Researcher: Which surface of the target does this nanobody cover?

Modeller: It covers a face of beta strands, with adjoining loops and a short helical stretch, on a META domain-containing protein from a Saprospiraceae bacterium. All structures and outcomes here are predictions, with no affinity measurements behind them.

Researcher: The target sequence is: MKIIWVMLVLIFSSSCHKSKDENLLNGEWKYVRSFKIYQSFHCYECPGFDYDSAIYHFLLKNNHEFTGRINRIECGGTVHIESEEKGKEVSSGDFHITEFTIYNKPIVTKEDTDFIDLFERVTQYYRIHHADTDVYRFLELYSGEDILLFAQKK

The starting nanobody is: QVQLVESGGGSVQAGGSLRLSCAASGVISGIRVMGWFRQAPGKQREFVAAINLPLDKTYYADSVKGRFTITRDNAKNTMYLQMDSLKPEDTAVYYCNAIKREYGPNYSSYWGQGTQVTVSS

The two are predicted to dock like this:
Amino acid sequence: MKIIWVMLVLIFSSSCHKSKDENLLNGEWKYVRSFKIYQSFHCYECPGFDYDSAIYHFLLKNNHEFTGRINRIECGGTVHIESEEKGKEVSSGDFHITEFTIYNKPIVTKEDTDFIDLFERVTQYYRIHHADTDVYRFLELYSGEDILLFAQKK
Amino acid sequence: QVQLVESGGGSVQAGGSLRLSCAASGVISGIRVMGWFRQAPGKQREFVAAINLPLDKTYYADSVKGRFTITRDNAKNTMYLQMDSLKPEDTAVYYCNAIKREYGPNYSSYWGQGTQVTVSS
């Protein structure tokens, strides 16, 4: 009743579309790769990245809480996100891990620990909207000179 | 297609200064990093400095920190490298580089033709 009453006036046209907080980074982000800000790569094997088989990913909720998997590590915590829009093509802002907890005691690889080190030191996020495909959104997380690239299924 | 044109190279004595310029043209939408690399004779090309355009954040190789400054002029799509306190070991061909975000997970590099910098002792 109240939701229908409120949305009847202004918001039904936007009810299927997320609010202005669509620049919020909620949802599941699966790790694609990392690289230095001055490096480039070309995806000759774009089919080689398998979204469904990704072993590093996190789920962000309420623009604040996350749960994640880093290979066999089950983790979670909190993030501080302060968004700043810079036009229609770009979304960016602060992204700081404020709490990071590992919930289990798995066997850990060097790749796992290297990823955690980068992930915990992220300071900024960046999305270039025209780089999105019909299937995936992409997110860049900046950790010093390193960029962690993530994909989210639309 | 992105075209990069460098200018400002030349010869200078140690302790001197030079200012390099790199003008970008063509399909420049999506360029997110511009930077400078250099290559001395017989050596591999090495990173010098870069600017992430969307974040307006700069990065420097340790060998040039405090001596080189990278800046940009968005209205002219031009990047500058101010090189101060030059040393003979800074002698190299300096290349402008742009990194463009492509469709999907891809990035591409574009390079200028290079400009010679020679620092005499």

Numbering is sequential along each chain, not by an antibody scheme. What does the first round, I99K, do?

Modeller: Ile99, in the binder's CDR3, only grazes target Ile37, Gln39 and Ser40. The mutant ranks worse than the parent, meaning the best design so far. It has no reliable pose, so I can only suggest that a charge suits this partly nonpolar spot poorly.

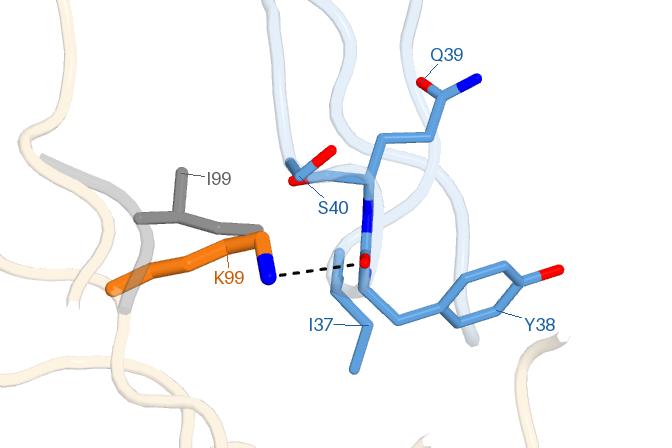
I99K is shown beside target residues Ile37 to Ser40, with the old side chain gray, the new one orange and the target blue. Each close-up shows one of several predicted models, with close polar atoms joined by dashes; the text goes by what most predictions agree on, which may be fewer bonds.

Researcher: What about G104S, further along CDR3?

Modeller: Binder Gly104 makes a backbone-to-backbone hydrogen bond with target Ala131. Serine scores below the parent, and the complex cannot be modelled confidently. The loop may need glycine's small size or backbone freedom.

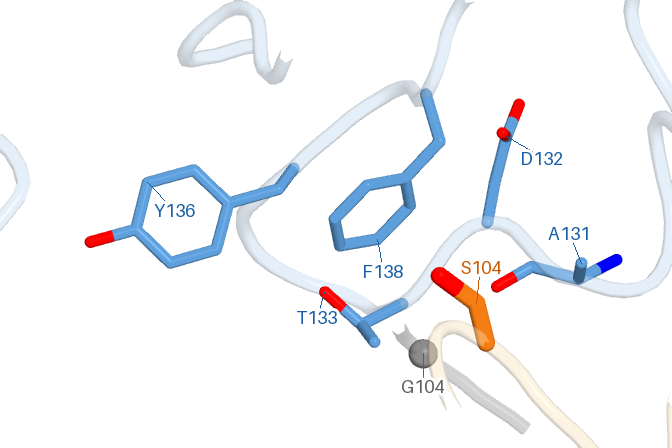
G104S is laid onto the parent's pose, near target Ala131, Thr133 and Phe138.

Researcher: And S109D?

Modeller: Ser109 in CDR3 has no consistent contact with the target. With aspartate, predicted affinity is higher, and this becomes the parent. Asp109 hydrogen-bonds to target Ser40, plausibly because a carboxylate is a good acceptor for a hydroxyl. Meanwhile binder Arg32 gains a hydrogen bond to the target's Ile37 backbone, but loses its packing against Ile128 and its bond to Tyr142.

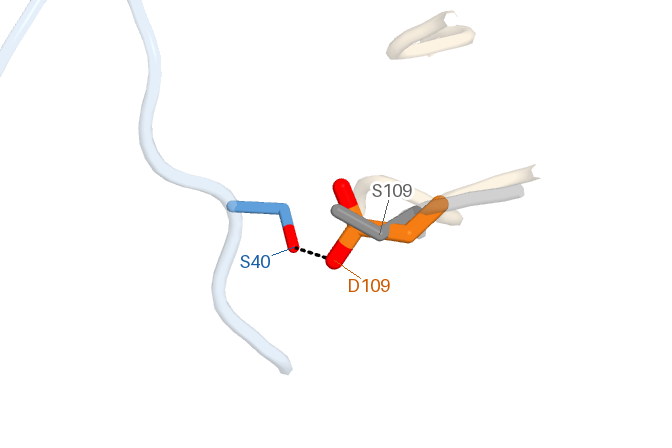
S109D is shown with target Ser40.

Researcher: How does G104A fare?

Modeller: It adds a methyl group to the binder glycine that bonds with target Ala131. The result ranks far worse, with no dependable pose. As serine also lost ground, even a small side chain seems to disturb this turn.

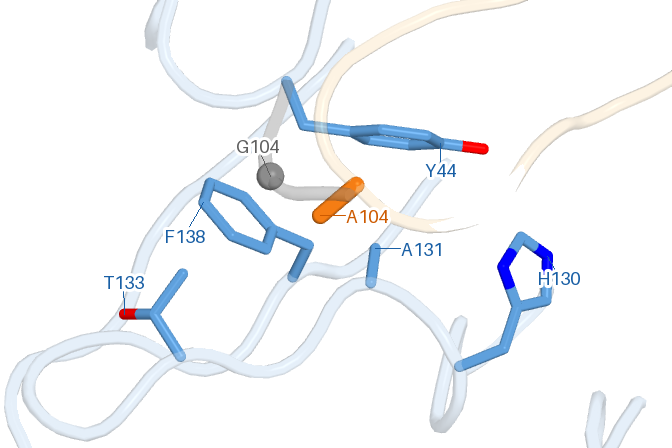
G104A is shown near target His130, Ala131 and Phe138.

Researcher: What happens with I99V?

Modeller: In this parent, binder Ile99 rests against target Tyr38 and Gln39. Valine is inferior by the score, and its placement is uncertain. Taken with lysine, this suggests that both isoleucine's reach and its nonpolar character matter.

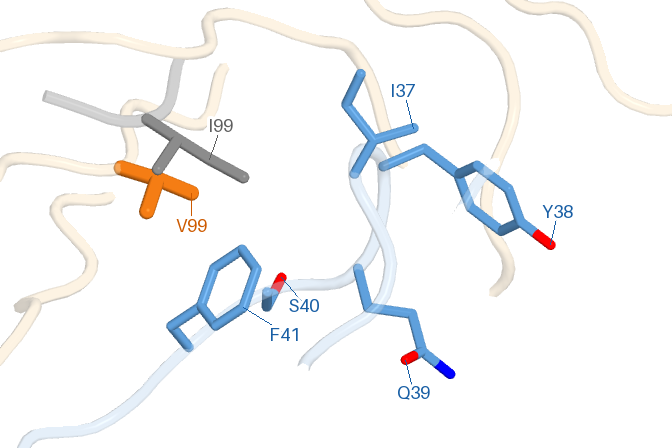
I99V is shown beside target residues Ile37 to Phe41.

Researcher: What about G104P+Y107F+D109Q?

Modeller: Binder Gly104 bonds to target Ala131, and Asp109 to target Ser40. Tyr107, also in CDR3, lies against target Phe35, Ser40, Phe41 and Glu140, hydrogen-bonding to Glu140 and, through its backbone, to Phe41 and His42. The combination scores far below the parent and gives no trustworthy pose. Proline removes a backbone NH, phenylalanine a hydroxyl and glutamine a charge, and any of these could be responsible.

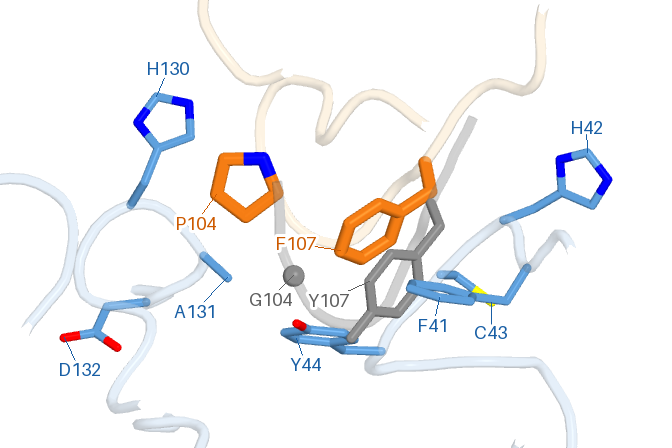
Y107F and G104P are shown near target Phe41, His42 and Ala131.

Researcher: And V33I+G104A+D109E?

Modeller: Val33 in CDR1 contacts target Ile37, while binder Gly104 and Asp109 bond to target Ala131 and Ser40. Predicted affinity is much lower, and the binding mode is unresolved. G104A alone was already very costly, so this says little about the other mutations.

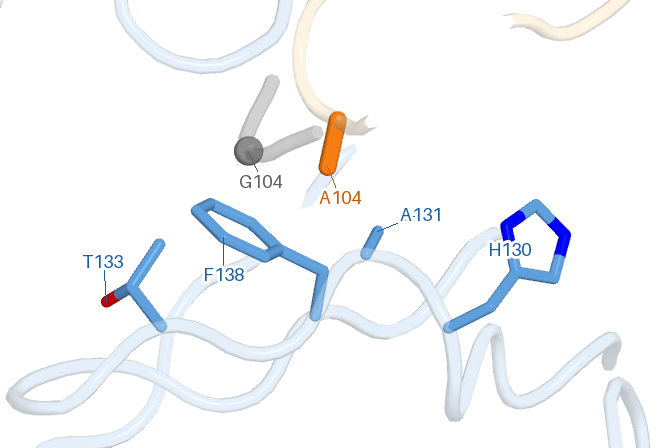
G104A is shown with target His130, Ala131, Thr133 and Phe138.

Researcher: What does Y103P do?

Modeller: Tyr103 in CDR3 leans on target Thr133. Proline is superior by the score and is carried forward with Asp109. It only brushes target His130 and Ala131, and binder Arg32 loses its bond to the target's Ile37 backbone, so contacts do not explain the gain. Proline may stiffen the loop in a useful shape.

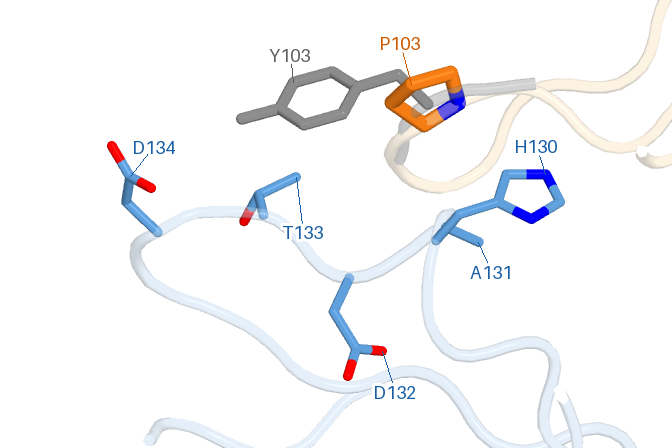
Y103P is shown beside target residues His130 to Asp134.

Researcher: How about N106D?

Modeller: Asn106 in CDR3 sits against target His42 and hydrogen-bonds to the target's Cys43 backbone. The mutation is expected to reduce affinity. Asp106 keeps only a faint contact with Cys43, although binder Tyr107 gains a backbone bond to target His42. A likely reason is that asparagine's amide can donate a hydrogen bond, whereas a carboxylate cannot.

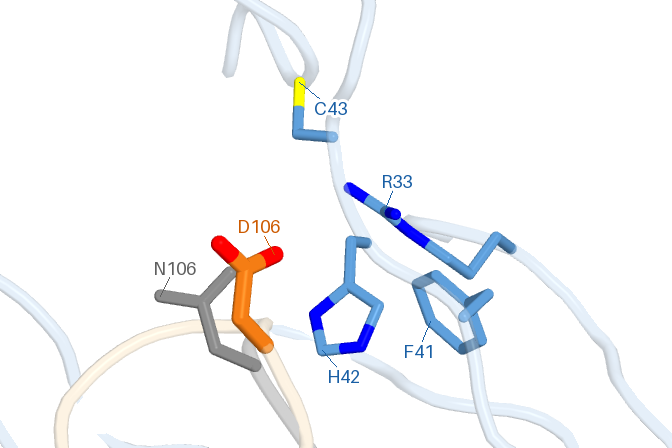
N106D is shown near target Phe41, His42 and Cys43.

Researcher: And P105W next door?

Modeller: Binder Pro105 nestles against target Cys43 and Phe138. Tryptophan ranks far worse, and no convincing pose emerges. Its large ring system probably does not fit there.

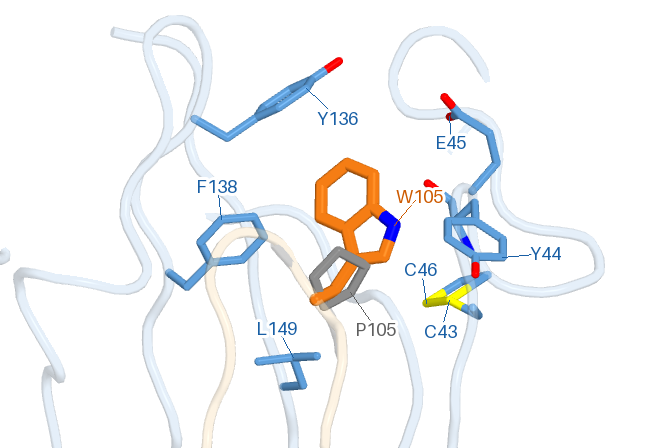
P105W is shown with target Cys43, Phe138 and Leu149.

Researcher: What does N52L do in CDR2?

Modeller: Binder Asn52 touches target Ile37 and hydrogen-bonds to target Tyr142. Leucine scores below the parent. It packs against Tyr142 without that bond, and binder Leu55 loses contact with target Gln124 and Tyr142. Binder Ser29, Asp109 and Trp111 gain contacts with target Glu89, Phe41 and Ser40, respectively, but these apparently do not compensate in this sequence.

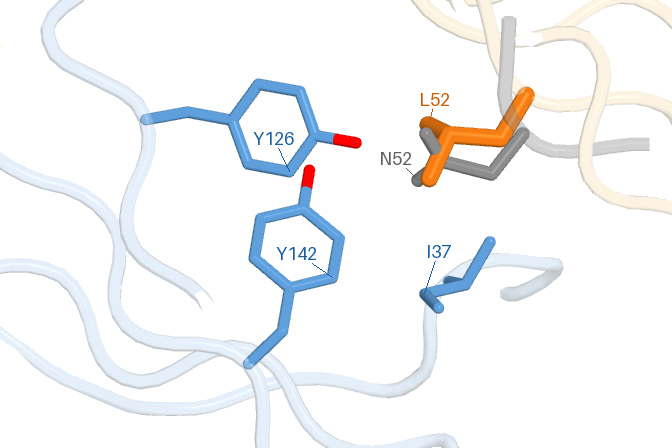
N52L is shown with target Ile37, Tyr126 and Tyr142.

Researcher: What about G30R+I99V+Y107L?

Modeller: Gly30 in CDR1 skims target His130, and binder Ile99 meets target Tyr38 and Gln39. Binder Tyr107 lies on target Phe35, Ser40 and Phe41 and bonds to Glu140. Together the mutations are expected to reduce affinity greatly.

Binder Arg30 gains a salt bridge to target Glu89 and a hydrogen bond to His130, and binder Arg101 trades packing on target Ala131 for His130. The binder's Val99 hardly reaches its partners, while its Leu107 keeps the packing and the backbone bond to target Phe41 but loses the Glu140 bond. Those losses may dominate, though only I99V has also appeared alone.

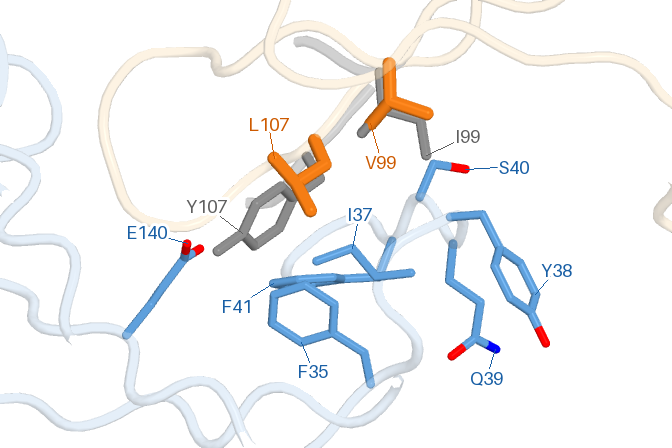
Y107L and I99V are shown near target Phe35, Tyr38, Phe41 and Glu140.

Researcher: And V33A?

Modeller: Binder Val33 packs against target Ile37. With alanine, predicted affinity is lower. Ala33 scarcely reaches Ile37, and the lost nonpolar contact seems to outweigh a regained bond from binder Arg32 to that residue's backbone.

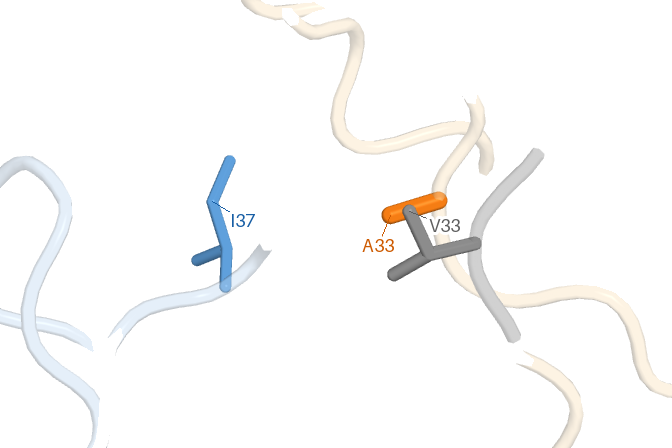
V33A is shown with target Ile37.

Researcher: How does Y107R fare?

Modeller: It replaces the binder tyrosine that covers target Phe35, Ser40 and Phe41 and bonds to Glu140. Arginine is inferior by the score. It keeps that packing and the Phe41 backbone bond, but bonds to the target's Ile37 backbone instead of Glu140. The nanobody shifts, gaining contacts through its Tyr59 and Pro105 while losing the bonds from its Asn52 and Gly104 to target Tyr142 and Ala131. Tyrosine may therefore help set the whole pose.

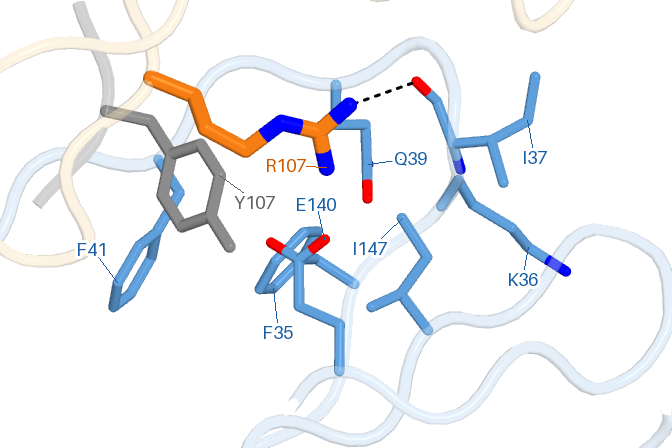
Y107R is shown near target Phe35, Ile37, Phe41 and Glu140.

Researcher: What about N52L+E102D+P105A?

Modeller: Binder Asn52 contacts target Ile37 and Tyr142. In CDR3, Glu102 grazes target Ala131, and Pro105 rests on target Cys43 and Phe138. This combination ranks better and becomes the parent.

Leu52 now packs against target Tyr126 and Tyr142, Asp102 still grazes target Ala131, and Ala105 lightly touches a largely nonpolar target patch including Phe41, Cys43, Phe138 and Leu149. Binder Pro54 gains target Val90, while binder Val33 loses target Ile37 and binder Leu55 loses target Gln124 and Tyr142. Since N52L alone ranked worse, the gain presumably involves one or both CDR3 mutations, but none can be credited individually.

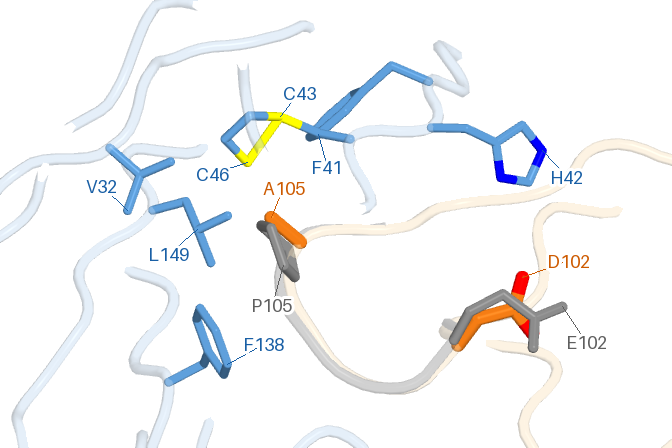
P105A and E102D are shown with target Phe41, Cys43, Phe138 and Leu149.

Researcher: And R32T?

Modeller: Arg32 in CDR1 lies across target Tyr126 and Ile128. Threonine scores far below the parent. It makes only a glancing contact with target Val90, and is probably too short to cover the strand surface that arginine reaches.

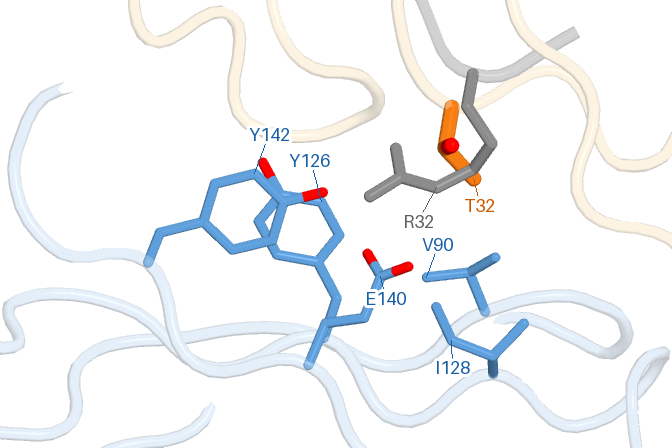
R32T is shown near target Val90, Tyr126 and Ile128.

Researcher: Which design is best overall?

Modeller: The one carrying N52L+E102D+Y103P+P105A+S109D. It ranks far better than the start, and its interface is predicted with moderate confidence.

Its sequence is: QVQLVESGGGSVQAGGSLRLSCAASGVISGIRVMGWFRQAPGKQREFVAAILLPLDKTYYADSVKGRFTITRDNAKNTMYLQMDSLKPEDTAVYYCNAIKRDPGANYSDYWGQGTQVTVSS

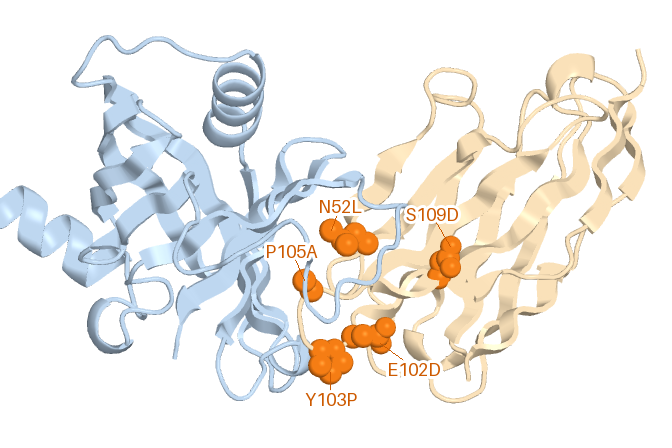
The final complex has the target in pale blue and the binder in pale orange, with side chains that differ from the start as orange spheres.

Researcher: So what does this target want from a binder?

Modeller: The predictions favor a CDR3 with well-matched hydrogen bonds: Gly104 to target Ala131, the Asn106 amide to target Cys43, and Asp109 to target Ser40. Binder Tyr107 supplies a ring for target Phe35 and Phe41 and a hydrogen bond to target Glu140, which also forms a salt bridge with binder Arg101. Proline is favored at binder position 103, and a compact residue at 105.

Outside CDR3, they favor the long binder Arg32 over target Tyr126 and Ile128. Binder Leu52 and Pro54 add nonpolar packing nearby, though Leu52 is favored only alongside Asp102 and Ala105. Framework Phe37 and Phe47 cover target Tyr38, but no round tests them.

In the binder, the predictions argue against adding a side chain at 104, tryptophan's bulk at 105, aspartate at 106, lysine at 99, replacing Tyr107, and shortening positions 32, 33 or 99.